# Redesigning a minibinder against Yarrowia BLI1

The target is biogenesis of lysosome-related organelles complex 1 subunit BLI1, from Yarrowia.

Target sequence: MEKTVKAAENLIDAQTDYTVAWLDSLEDVNRQQTKKYKQLAEATKGLENDREYLEGLNNENARYVDQLKQVRGHLDTLEKLVGEVDEWSKELEVKVRRMNQERS

Starting binder: SLPALRQAQQNLADAITDLQAEIDAKKAKAESKKDLKEIKDMEDLLALAQRILSASLVLTHIQVKTMAILNGEDPDNQ

Folding the sequences together gives this model.
Amino acid sequence: MEKTVKAAENLIDAQTDYTVAWLDSLEDVNRQQTKKYKQLAEATKGLENDREYLEGLNNENARYVDQLKQVRGHLDTLEKLVGEVDEWSKELEVKVRRMNQERS
Amino acid sequence: SLPALRQAQQNLADAITDLQAEIDAKKAKAESKKDLKEIKDMEDLLALAQRILSASLVLTHIQVKTMAILNGEDPDNQ
């Protein structure tokens, strides 16, 4: 039983560390995309009648919207699972206290 | 790191297997109400450990696929 508790605690710690680093990476990607759109907006100020260029922008926007939709779905699921892991971490703490009291 | 996380998942999977074997052995020898309570506590811990592992595996899968999508890679080959 102690081996399982320790392995579970270690997994919760490892998952938390990975998730924090993962959120930092996601923020980096968001910042890079924002910069890309700002650069694109500056470049388009001098191009008023270029239909091919405007179609390219629209296609890139459509693909970006699809990516954001997929990521939003994943974030919704991740938010639920993080909440469940937090709840189960508290249950694990209570279970460990109970088992320690019963050893006496 | 992802390798450290996957190792922790495997370690818990191994511990769950060992705990199940302990439960089965204890059930074969159970004689008292104290023994039955101890078995119940072990089964509760097993169920909790299984839920933690399952959630961690799903989280890792989603996290890896999300980064593949954002990096323009194949999310299904991660």

All structures and effects on binding are a prediction model's estimates, presumably reasonable but not measured.

## L59M

The first candidate makes L59M in the binder's second helix and is predicted to improve binding. Both side chains rest against target Q15, L78 and L81, so the gain may come from unbranched, flexible methionine fitting the same site more comfortably. M59 enters the running best.

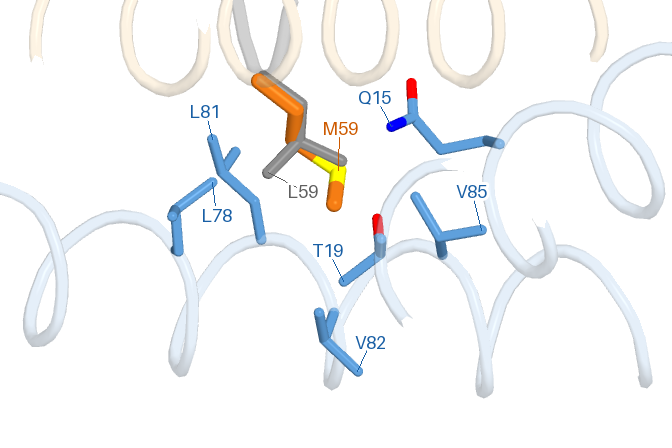
L59M near target Q15, L78 and L81, with the old side chain gray, the new one orange and target residues blue. Dashes in these pictures mark polar contacts in a single prediction; the text counts only contacts that most of the models share.

## D18W

D18W, in the first helix, makes no appreciable difference in silico. Aspartate forms a salt bridge with target K3, whereas tryptophan only grazes M1, K3 and T4. The bridge appears dispensable, but the ring brings no benefit, and D18 stays.

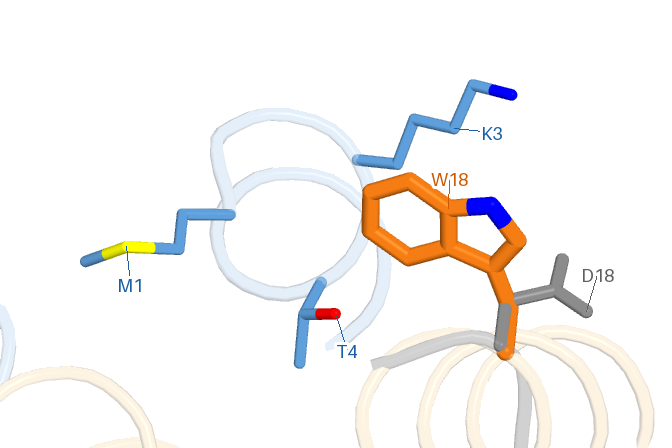
D18W beside target M1, K3 and T4.

## L2Y

At the start of the first helix, L2Y is predicted to be tolerated, without advantage. Either residue lies against target Y18, and the aromatic ring finds no further partner. The running best keeps L2.

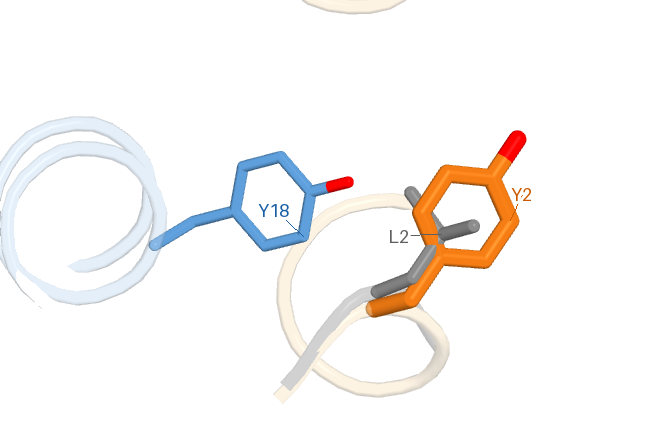
L2Y next to target Y18.

## Q9K

The first-helix change Q9K leaves predicted binding about level. Lysine leans on target L11 as glutamine does, probably through its hydrocarbon stem. A hydrogen bond also appears between binder T60 and target Q15, to no evident benefit. Q9 stays.

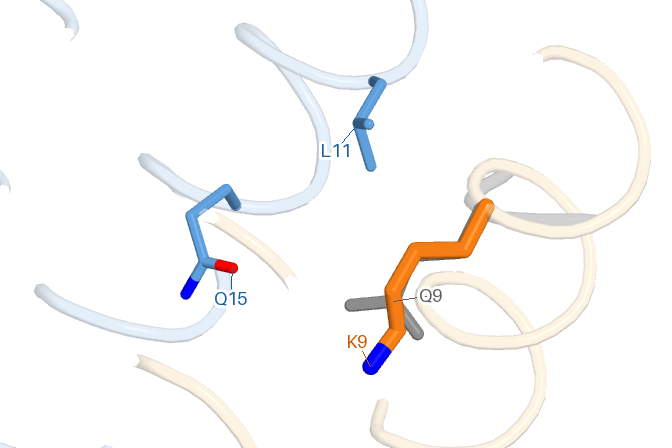
Q9K with target L11 and Q15.

## A8Q

With A8Q in the first helix, the candidate matches the running best in silico. Alanine touches only target L11, while the longer glutamine also reaches N10 and A14. Wider coverage alone seems insufficient here, and A8 remains.

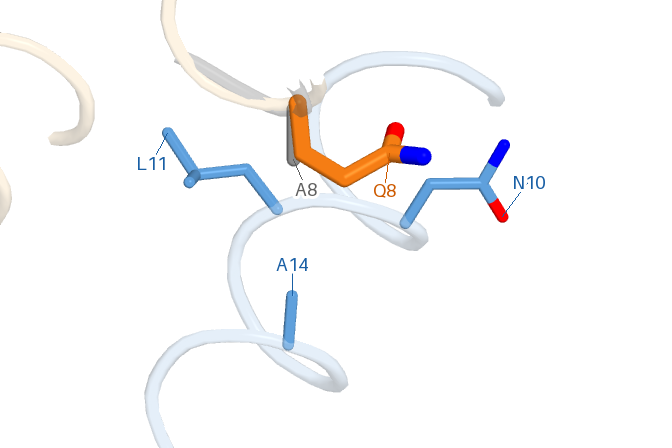
A8Q alongside target N10, L11 and A14.

## L19Q

L19Q, further along the first helix, makes the candidate more likely to bind, by the model. Leucine sits against target M1 and T4; glutamine gives up M1 but adds a hydrogen bond to T4. An amide plausibly suits threonine, which has a polar hydroxyl.

Shifts elsewhere may contribute: binder D41 and L45 gain target M99 and L92, respectively, while binder M42 and M67 lose target M1 and L26. Q19 is carried forward.

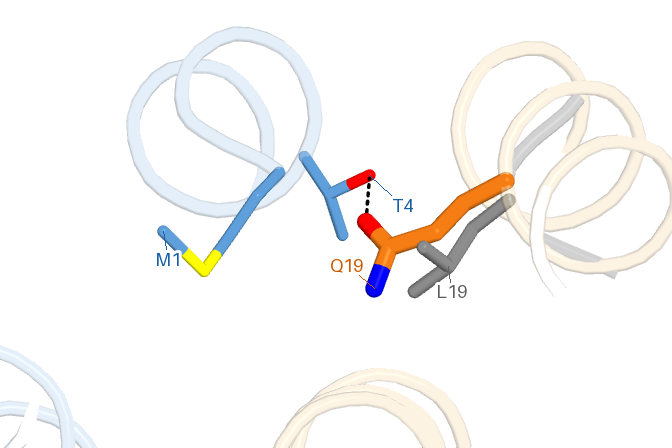
L19Q near target M1 and T4.

## L5D and L12R

This candidate combines L5D and L12R in the first helix and is predicted to impair binding severely. In the running best, L5 covers target A14, Q15 and Y18, and L12 covers target A7, A8 and L11. The model cannot place the variant reliably, so its contacts are unknown. Burying charges against this largely nonpolar surface is a likely cost, though neither change can be blamed alone. Both leucines stay.

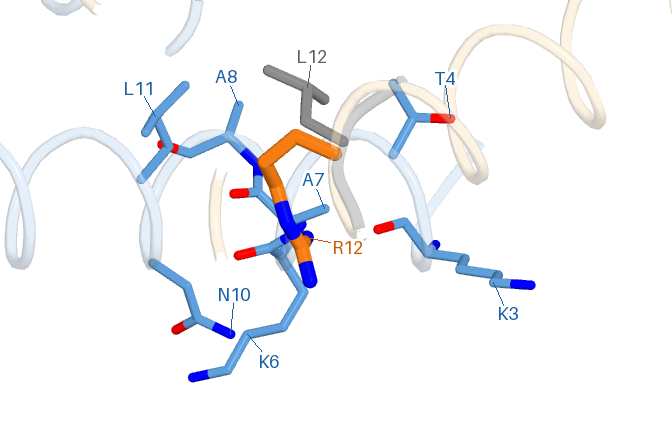
L12R, with the variant overlaid on the earlier design's pose, near target A7, A8 and L11.

## E38D and V58F

Together, the second-helix changes E38D and V58F are predicted to be neutral. Neither acid at position 38 touches the target consistently. Phenylalanine keeps valine's contact with target L81 and adds T77, while binder I69 loses a backbone hydrogen bond with target Q67. Neither change is kept.

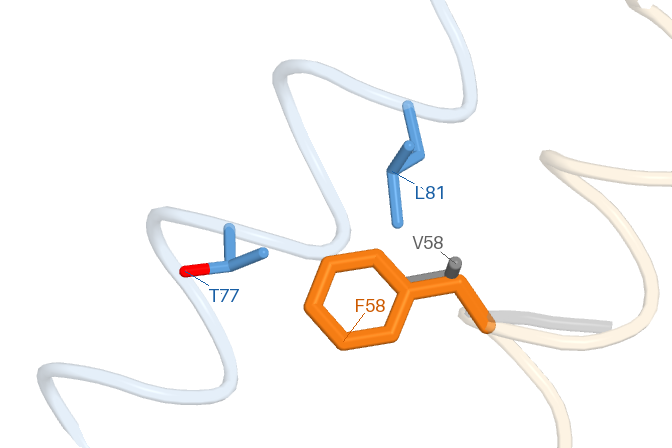
V58F beside target T77 and L81.

## M59L

M59L restores the original second-helix leucine and underperforms by a wide margin in silico. Leucine retains target Q15, L78 and L81 and even adds V82, although the backbone hydrogen bond between binder I69 and target Q67 disappears. The previous candidate loses that bond harmlessly, so side-chain shape is the likelier explanation. M59 stays.

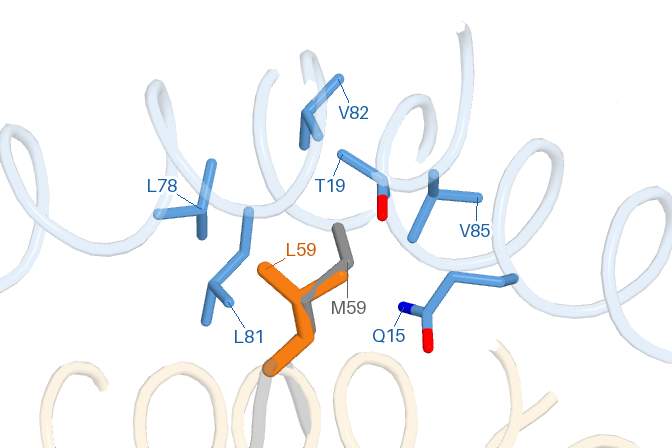
M59L among target Q15, L78, L81 and V82.

## R51K and L70V

Pairing R51K with L70V in the second helix is predicted to be advantageous. Lysine lies against target W88, as arginine does. At the helix's far end, the smaller valine keeps target V29, leaves Q67 and V71, and picks up L26; binder I69 again loses its backbone hydrogen bond. Valine may nestle better in this hydrophobic patch, but the two changes' effects cannot be separated. Both join the running best.

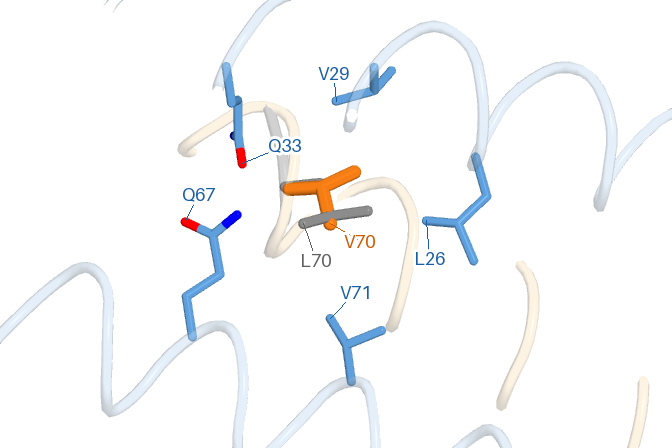
L70V with target L26, V29, Q67 and V71.

## I62V

Shortening a second-helix side chain with I62V leaves the candidate about as likely to bind, by the model. Valine retains target H74 and L78 but no longer reaches T77, suggesting that this contact matters little. I62 remains.

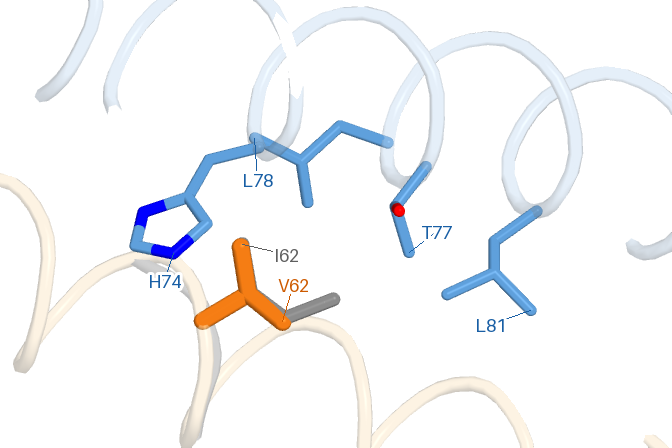
I62V near target H74, T77 and L78.

## L53M

L53M, also in the second helix, has little predicted effect. Both residues merely brush target L11, so methionine presumably has little packing to improve. The running best is unchanged.

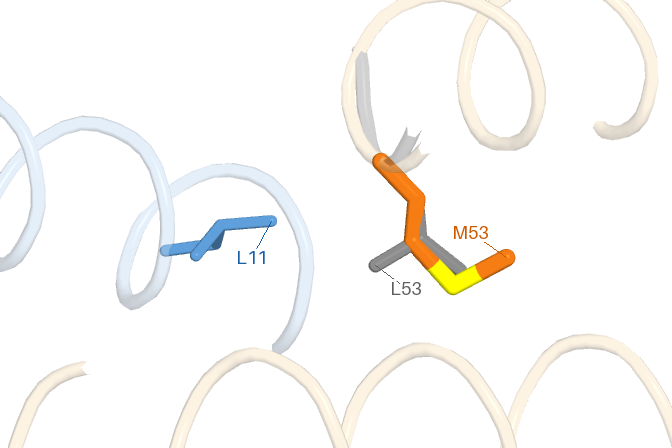
L53M next to target L11.

## Q19L and I62M

A candidate with Q19L in the first helix and I62M in the second is less likely to bind, by the model. Leucine regains target M1 but forfeits the hydrogen bond to T4. Methionine keeps target H74 and T77 but loses L78, and binder D41 loses its salt bridge with target K95. The earlier gain from L19Q makes its reversal a plausible cause, though I62M may share responsibility. Both are dropped.

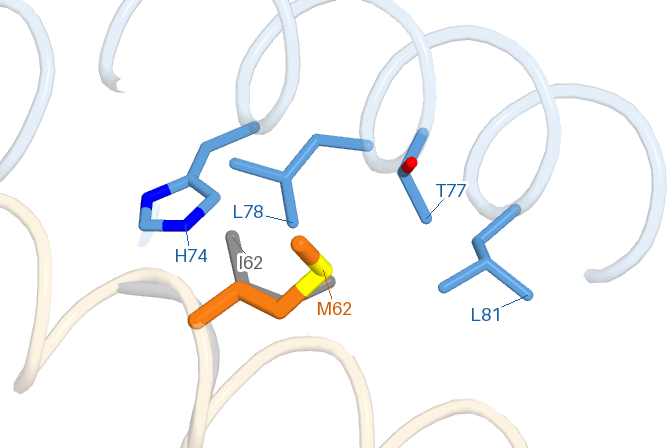
I62M alongside target H74, T77 and L78.

## A15S and M59L

Combining first-helix A15S with second-helix M59L is predicted to impair binding. Alanine already touches target T4 and bonds to it through the backbone. Serine makes hydrogen bonds to T4, including to its backbone, while binder Q19 switches its own bond from T4 to the backbone of target M1. Leucine again adds target V82. M59L is the natural suspect given its result alone, but serine's effect is unresolved. Neither is adopted.

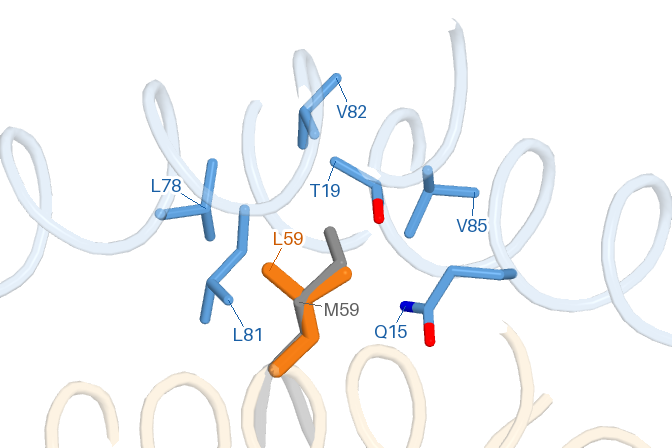
M59L beside target Q15, L78, L81 and V82.

## I52Y

In the middle of the second helix, I52Y is predicted to be highly damaging. Isoleucine fits against target I12 and W88. Tyrosine additionally reaches target V85 and L92 and forms hydrogen bonds with S89 and the backbone of W88. However, binder A15 loses its hold on target T4, and binder L45 leaves target L92. The bulky ring may wedge the helices apart, costing more than its new contacts repay. I52 stays.

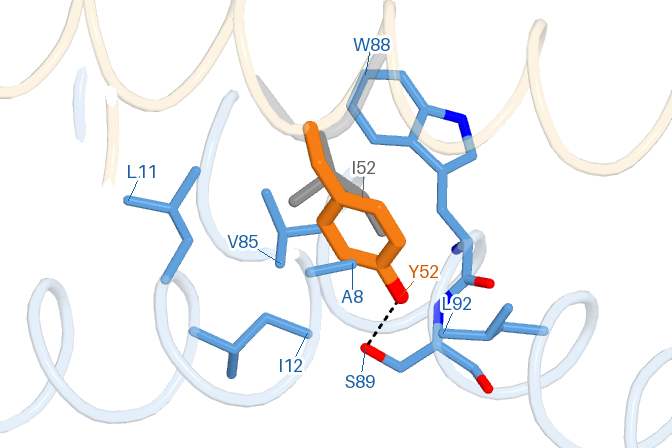
I52Y among target I12, V85, W88, S89 and L92.

## D44E and S56A

The second-helix pair D44E and S56A performs on a par with the running best in silico. Glutamate preserves the salt bridge with target K95. Alanine still touches target L11 but lacks serine's hydroxyl for bonding to Q15; binder T60 bonds to that glutamine instead, perhaps compensating. Neither change is carried forward.

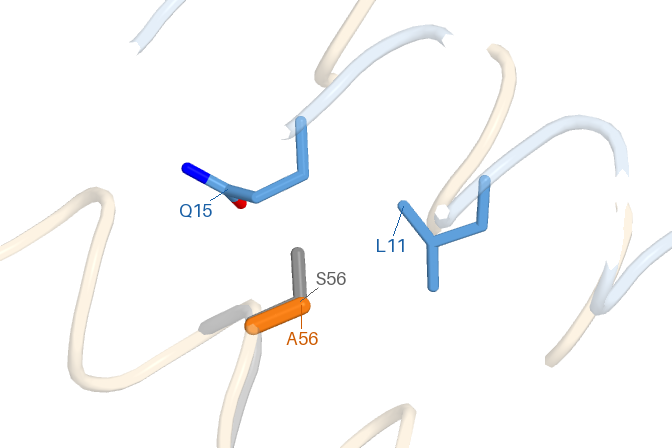
S56A near target L11 and Q15.

## L2F and L53M

L2F in the first helix and L53M in the second are predicted to be tolerated, with no gain. Phenylalanine takes leucine's place against target Y18, and position 53 still only skims target L11. This agrees with the earlier single changes at both positions, and the leucines remain.

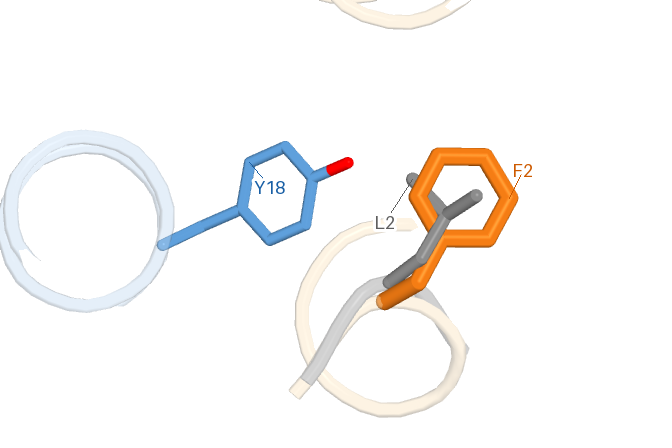
L2F next to target Y18.

## L12H

Placing histidine in the first helix with L12H leaves predicted binding essentially unchanged. It keeps leucine's contacts with target A7 and A8, adding L11 and a hydrogen bond to the A8 backbone. Binder A15 meanwhile stops packing against target T4, which may offset those additions. L12 is retained.

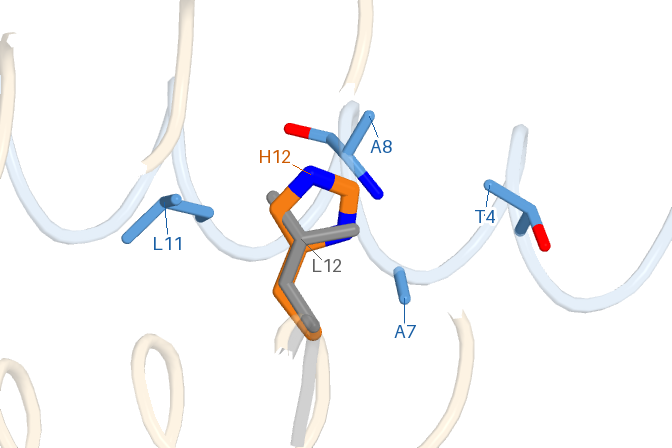
L12H with target T4, A7, A8 and L11.

## The final design

The overall best carries L19Q, R51K, L59M and L70V, and is far more likely to bind than the starting design, by the model.

Final binder: SLPALRQAQQNLADAITDQQAEIDAKKAKAESKKDLKEIKDMEDLLALAQKILSASLVMTHIQVKTMAIVNGEDPDNQ

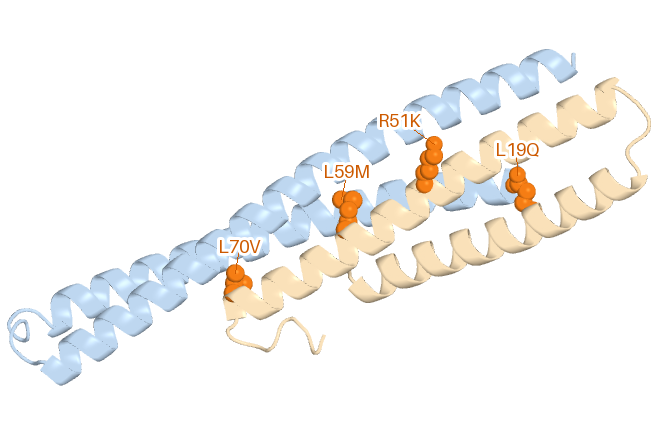
The whole final complex, with the target pale blue, the binder pale orange and side chains that differ from the start as orange spheres.

## What this target wants from a binder

The predictions favor two helices presenting a mostly hydrophobic face, with polar groups at particular sites. On the first, binder L5 and L12 cover the target stretch from A7 to Y18, and polar Q19 is preferred to leucine beside target T4.

On the second, the model favors flexible methionine at 59, against target Q15, L78 and L81, and compact isoleucine at 52, against target I12 and W88. Binder K51 and V70 are favored as a pair. The confidently modelled interface also includes binder L45, L48 and M67 in nonpolar packing, and Q63 and T66 in hydrogen bonds, though no candidate tests these. Either acid at binder position 44 pairs with target K95.

The substitutions tried at binder positions 2, 8, 9, 18 and 53 offer no predicted gain. The predictions argue against charging positions 5 and 12 together, placing tyrosine at 52 or restoring leucine at 59. At those last two sites, fit appears to matter more than how many target residues a side chain reaches.